Substitutions in a minibinder against Collinsella acylphosphatase

Target, acylphosphatase from Collinsella: MKFLSKFRRLTGPDGSKKITRSALECEVTQKLRERGAAGDFSPVRWGLHYTGTVQGVGFRWTTQNIARERHLTGWVINREDGSVDMELQGPSVQISALMDNLQDCYAGWGANICLSAARELKLEDTEDSFEVRF

Starting binder, 65 residues: QSLKNRFEKLKGPGAEKFLTVVFQNKLMFKVFKKQLGSETNDPVELAEEIMNDPEKFEIAKEIFQ

Structure prediction before any mutation:
Amino acid sequence: MKFLSKFRRLTGPDGSKKITRSALECEVTQKLRERGAAGDFSPVRWGLHYTGTVQGVGFRWTTQNIARERHLTGWVINREDGSVDMELQGPSVQISALMDNLQDCYAGWGANICLSAARELKLEDTEDSFEVRF
Amino acid sequence: QSLKNRFEKLKGPGAEKFLTVVFQNKLMFKVFKKQLGSETNDPVELAEEIMNDPEKFEIAKEIFQ
């Protein structure tokens, strides 16, 4: 279908959207999985900065749905420069699973989502759920 | 280029067809179904619900942002 072909072209000239995550994302998800593999299921908090085709594609609401189902707390916001920022808190394996779910969702639509910055943060004890912010 | 822009520019049958394609992605379908409070399991029916209800149409626009 022409419509789906256009989405595939938005993934870059080599068409390799399914294969490529940023090196940073690979490092962060590996770190998060290794923590769980070491038996550490205590909550962590991470700030994530996404660039690429991350606005106008339902990214914030998809993130909220995944986060709430995985019992993560935090928030996600669209920035004026076209990027998306989020903070996620909970077991490290659930955060890495959320990141995997986002990549799987958007790979099928040719939307490049790129983790461009990430850092671990102090825990917050005042949040009841995960919220889209404005 | 963005899904929001495509959704907003299409009219009637075009917008409904666009939503049906979006809803082949199971996660996108689940997100819209939940936000709209729909009971359907059919992408075509969900697209029809959105196109036939101005309030649901506005919710769909917000989800794409």

The target site comprises a loop (Q55 to G58), a helical face (W61, T62, N65, I66 and E69), and a patch formed by C105 and W109. Both ends of the binder make backbone hydrogen bonds to the loop. The binder's third helix lies on the helical face, and its second helix meets target W109. All structures and binding outcomes here come from computation, not experiment. Each mutant is made from, and compared with, the current lead, initially the starting binder.

1. L3→S with N25→I gives much lower predicted affinity. In the current lead, L3 rests on target V57 and bonds to the G56 backbone, while N25 hydrogen-bonds to the backbone of target C105 and lies against W109. The mutant has no reliable pose, and either substitution could be responsible.

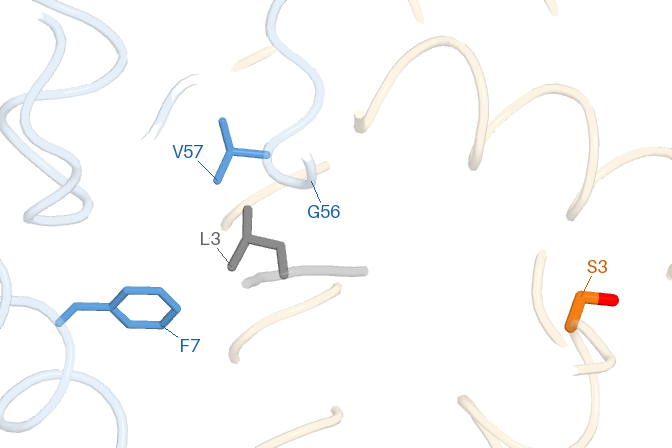
L3→S near target F7, G56 and V57, with the mutant laid onto the earlier pose, the old side chain gray, the new one orange and target residues blue. Throughout, dashed lines are the polar contacts of just the one model drawn; the discussion ignores those that don't recur across predictions.

2. L3→F leaves predicted affinity essentially unchanged. The ring keeps the contacts with target G56 and V57 and reaches W109, but binder K4 stops packing against target G56, and binder F64 loses its bond to target G58. These changes may cancel, and the starting binder is kept.

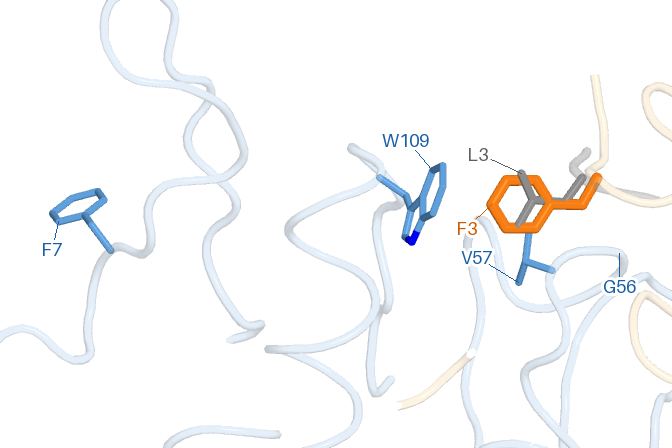
L3→F with target F7, G56, V57 and W109.

3. With N25→I alone, the binder is predicted to bind far more weakly. No dependable pose emerges. Isoleucine lacks the amide that bonds to the target C105 backbone, which suggests that this loop position needs a polar anchor. This substitution is enough to account for mutant 1.

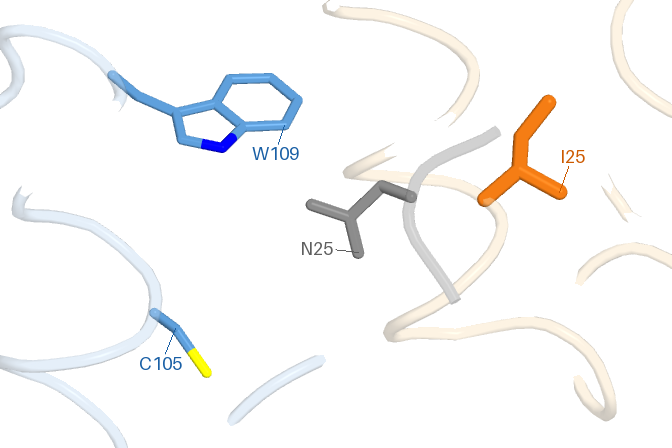
N25→I with target C105 and W109.

4. V31→A with E62→M makes little difference to predicted affinity and is not retained. Alanine only grazes target W61, T62 and N65, where valine sits snugly. At binder position 62, packing against target W61 replaces a backbone hydrogen bond to it, possibly compensating. Binder L27 also trades target T62 for N101.

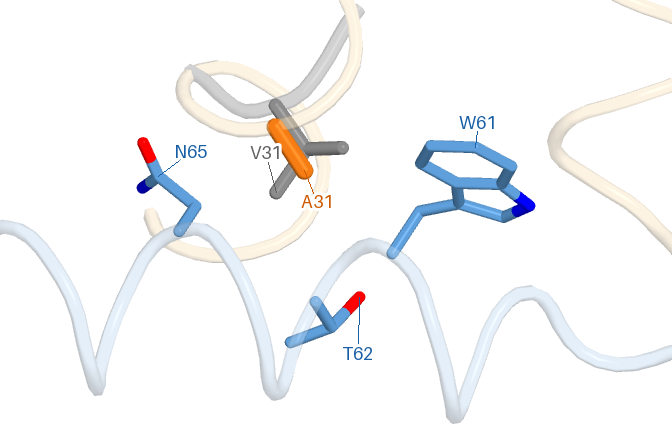
V31→A with target W61, T62 and N65.

5. Predicted affinity is much lower for L27→G with F64→A. Glycine removes the side chain nestled among target T62, I66 and C105, and may loosen the third helix. Alanine removes the ring from a residue whose backbone bonds to target V57 and G58. The pose is uncertain, and the two effects cannot be separated.

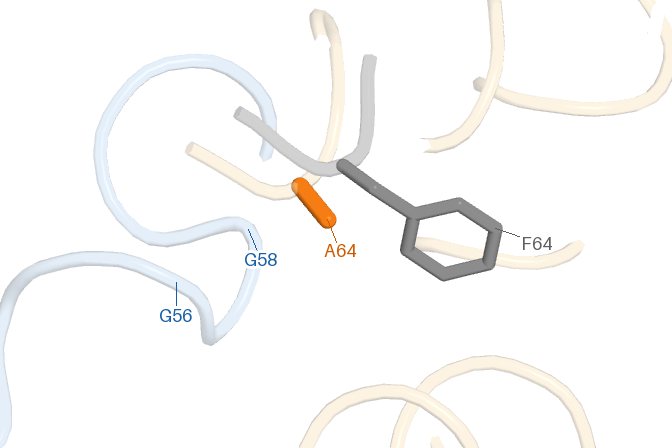
F64→A with target G56 and G58.

6. The mutant carrying R6→H and F18→L is predicted to bind more weakly. Neither original residue has a lasting target contact. H6 now brushes target K6 and L18 meets target L4 and F7, while binder F64 loses its bond to target G58. The added contacts near the target's N-terminus bring no net benefit.

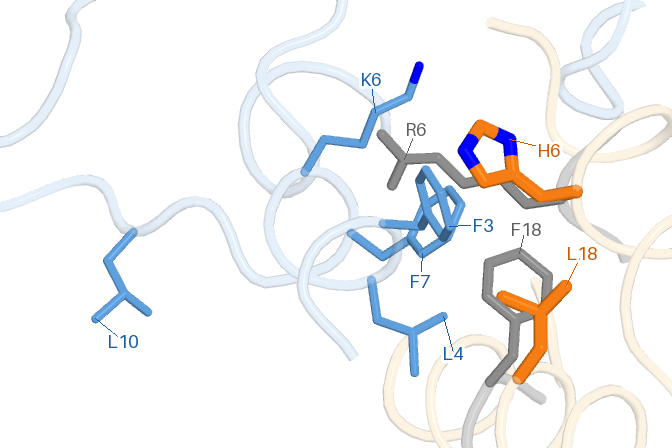
R6→H and F18→L with target F3, L4, K6, F7 and L10.

7. N25→D with M28→W has far lower predicted affinity. Both original residues contact target C105, and the mutant cannot be placed with confidence. Aspartate cannot donate a hydrogen bond as asparagine does, and tryptophan may be too bulky for the space methionine fills. Either could explain the loss.

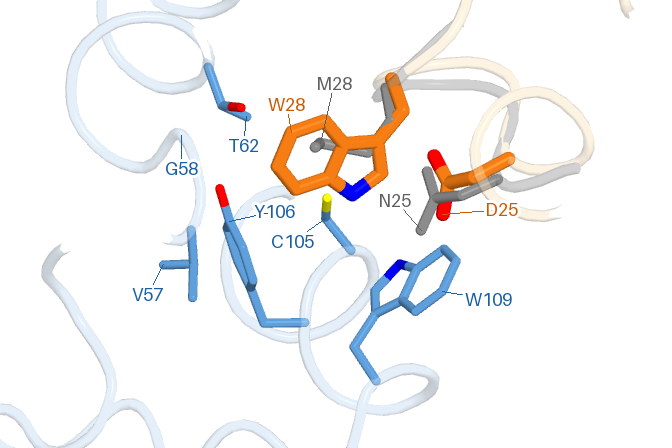
N25→D and M28→W with target V57, G58, T62, C105, Y106 and W109.

8. For L3→S with Q35→S, predicted affinity is lower. S3 gives up target G56 and V57 for a glancing contact with Q55, and binder S2 and K4 also let go of G56. S35 no longer reaches target W61. The binder's N-terminus seems to need a nonpolar side chain to hold it on the loop, although either serine may contribute to the decline.

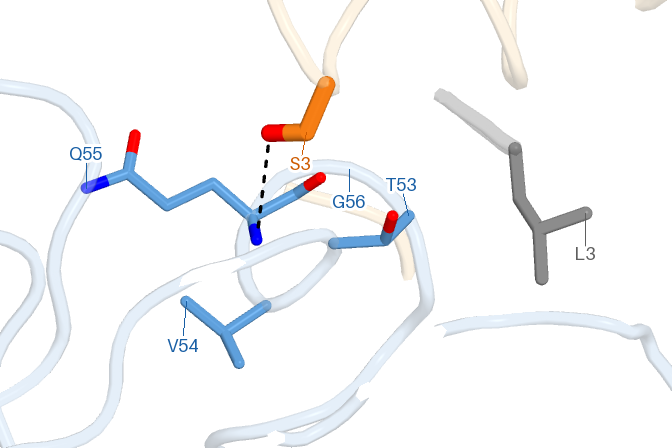
L3→S near target T53, V54, Q55 and G56, with the old binder laid onto the new pose.

9. R6→H with V31→E is predicted to bind much more weakly. No trustworthy pose is found. Glutamate would put a charge where valine is enclosed by target W61, T62 and N65. That probably costs more than shortening the side chain to alanine, as in mutant 4, though R6→H may share the blame.

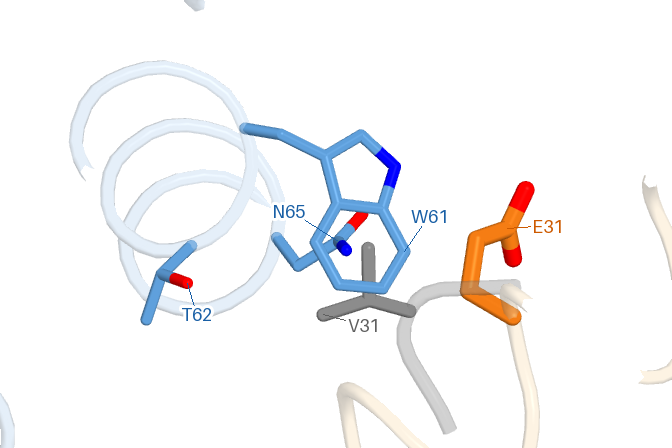
V31→E with target W61, T62 and N65.

10. R6→H alone gives lower predicted affinity. H6 makes only a fleeting contact with target F3, and binder M28 comes off target C105. Since R6 has no persistent target contact, the cause is unclear. The substitution could account for mutant 6, but the steeper fall in mutant 9 points to an added cost from V31→E.

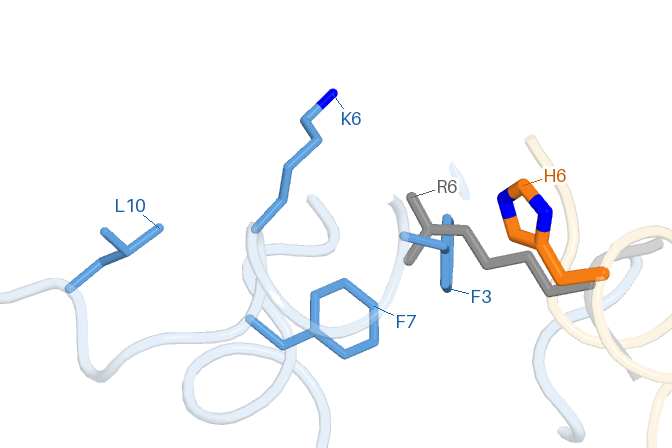
R6→H with target F3, K6, F7 and L10.

11. Predicted affinity is far lower with Q35→D and F64→Y. The pose is again unreliable. Aspartate puts a shorter, charged side chain where glutamine lies against target W61, and tyrosine adds a hydroxyl to a residue bonded to target V57 and G58. Neither is tested alone.

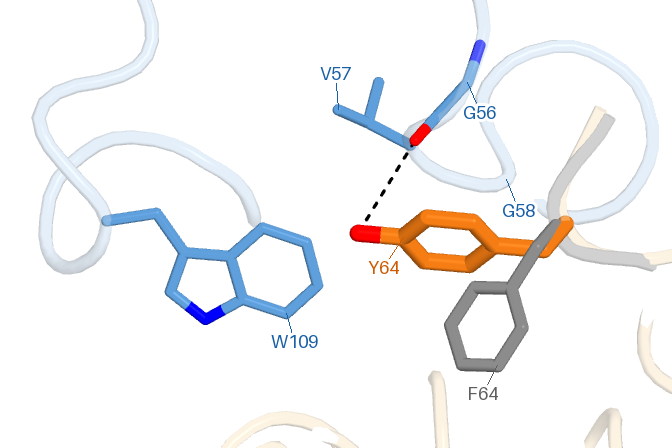
F64→Y with target G56, V57, G58 and W109.

12. With Q65→A, the binder is predicted to bind more tightly, and this mutant becomes the current lead. The terminal residue bonds to target G56 and N78 through its backbone, and alanine keeps those bonds, so the glutamine side chain appears dispensable. Binder N25 stops packing against target W109. The contacts do not explain the gain.

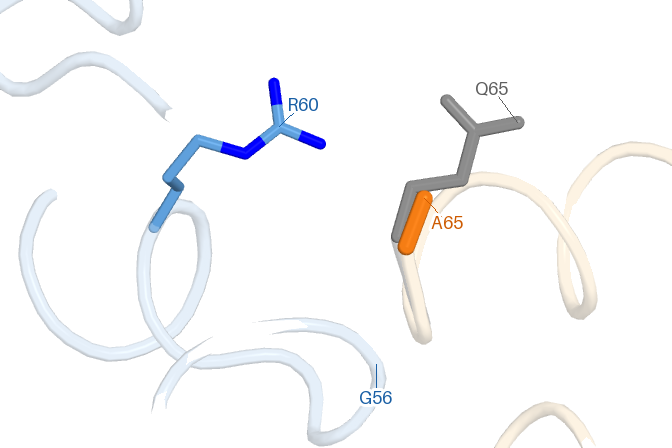
Q65→A with target G56 and R60.

13. E62→K gives lower predicted affinity. In the current lead, E62 only skims target R60 and W61, whereas K62 makes a backbone hydrogen bond to W61. A positive charge near target R60 may outweigh that bond, which would fit the tolerance of uncharged methionine in mutant 4.

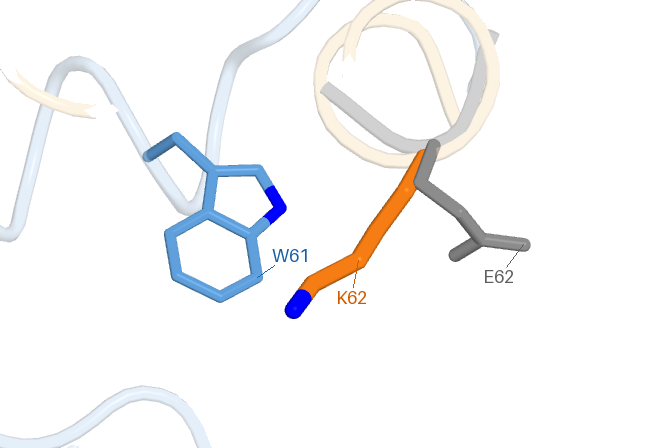
E62→K with target W61.

14. M28→L with F64→A is predicted to bind far more weakly. Methionine's packing on target C105 gives way to loose contacts with V57, T62, C105 and Y106. Binder A64 retains the backbone bonds to target G56, V57 and G58, so these alone do not preserve predicted affinity. The cause may be leucine's poorer fit, the missing ring, or both.

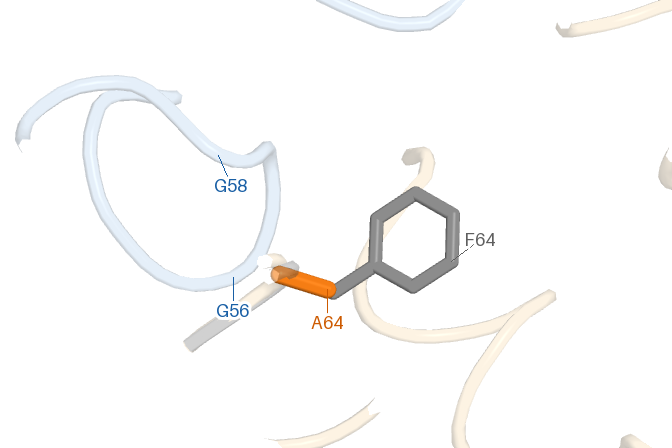
F64→A with target G56 and G58.

15. Predicted affinity is higher for S2→T with V21→R, and both are carried forward. T2 sits against target G56 as serine does, and R21, like valine, makes only light contact with target W109. With the contacts so similar, the gain has no evident source and cannot be assigned to either substitution.

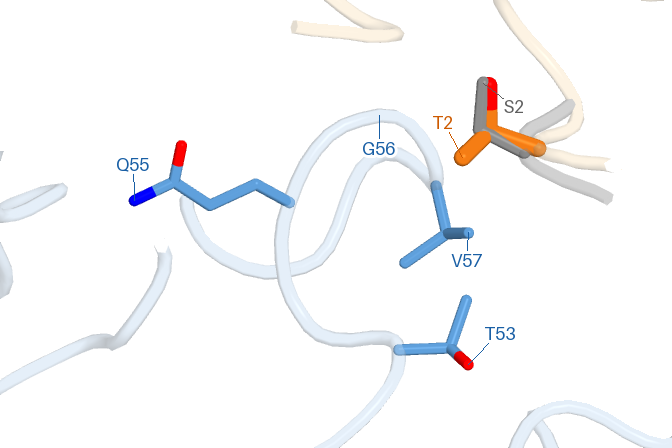
S2→T with target T53, Q55, G56 and V57.

16. The mutant with R6→N and Q35→N is predicted to bind more weakly. Position 6 loses the faint contact with target W109 that it has in the current lead. N35, a methylene shorter than glutamine, scarcely reaches target W61, and binder K30 stops packing against target E69. Reduced reach is a plausible cause at either position.

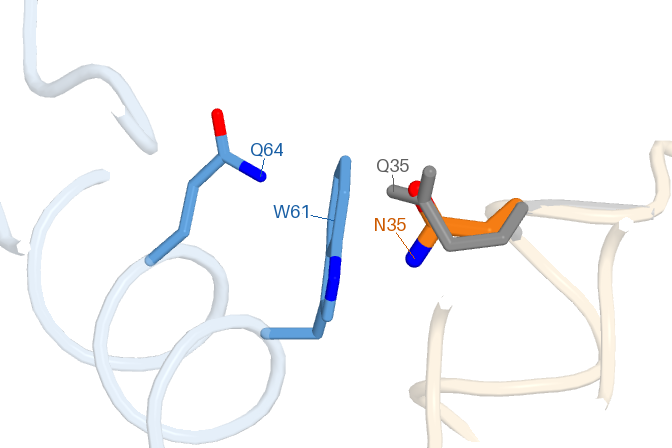
Q35→N with target W61 and Q64.

17. L3→M with K4→L gives much higher predicted affinity, and both are retained. Both positions keep their backbone bonds to target G56. M3 lies against target V57 and W109, as L3 does in the current lead, and L4 rests on G56. Binder F18 now meets target W109, while binder K30 stops packing against target E69. A more hydrophobic start to the first helix may seat the binder better, but the substitutions' separate effects are unknown.

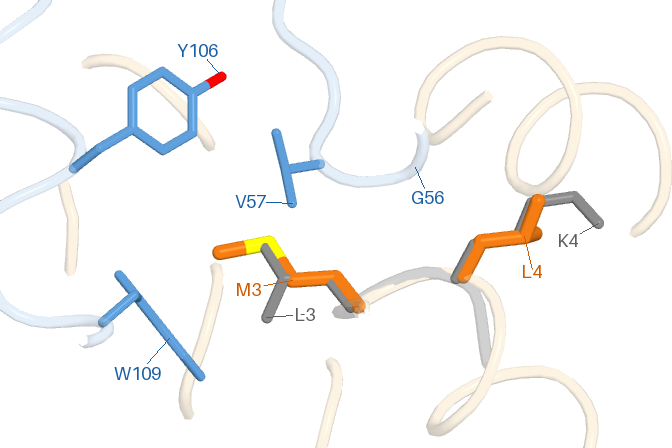
L3→M and K4→L with target G56, V57, Y106 and W109.

Mutant 17 is the best design overall. It carries S2→T, L3→M, K4→L, V21→R and Q65→A, has a confidently modelled interface, and is predicted to bind far more tightly than the starting binder.

Final binder: QTMLNRFEKLKGPGAEKFLTRVFQNKLMFKVFKKQLGSETNDPVELAEEIMNDPEKFEIAKEIFA

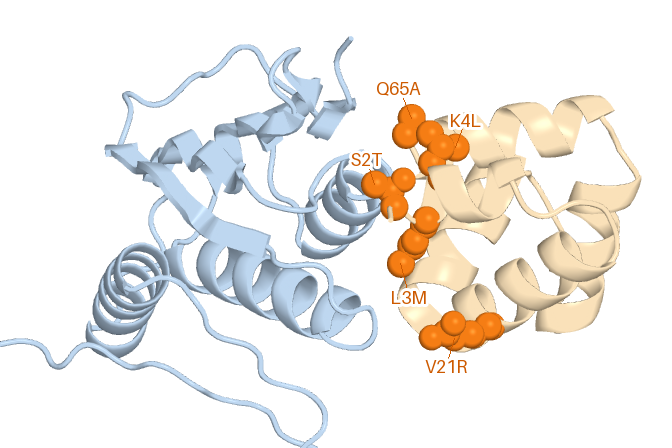
The final complex, with the target pale blue, the binder pale orange and the side chains that differ from the start as orange spheres.

The predictions favor a binder that holds the target's G56 to G58 loop through backbone hydrogen bonds from positions 3, 4, 64 and 65. They favor methionine and leucine together at 3 and 4, phenylalanine at 64 and a small alanine at 65. Asparagine at 25 anchors the target C105 backbone, while binder M3, F18, R21 and V22 surround target W109. On the helical face, the favored design keeps nonpolar side chains at 27, 28, 31 and 63, a glutamine at 35 long enough to reach target W61, and lysines at 30 and 34 that form salt bridges with target E69.

The clearest substitutions to avoid, each tested alone, are isoleucine at 25, histidine at 6 and lysine at 62. Evidence from paired substitutions also argues, less firmly, against serine at 3, aspartate at 25, glycine at 27, glutamate at 31, shorter side chains at 35, and replacing M28 or F64.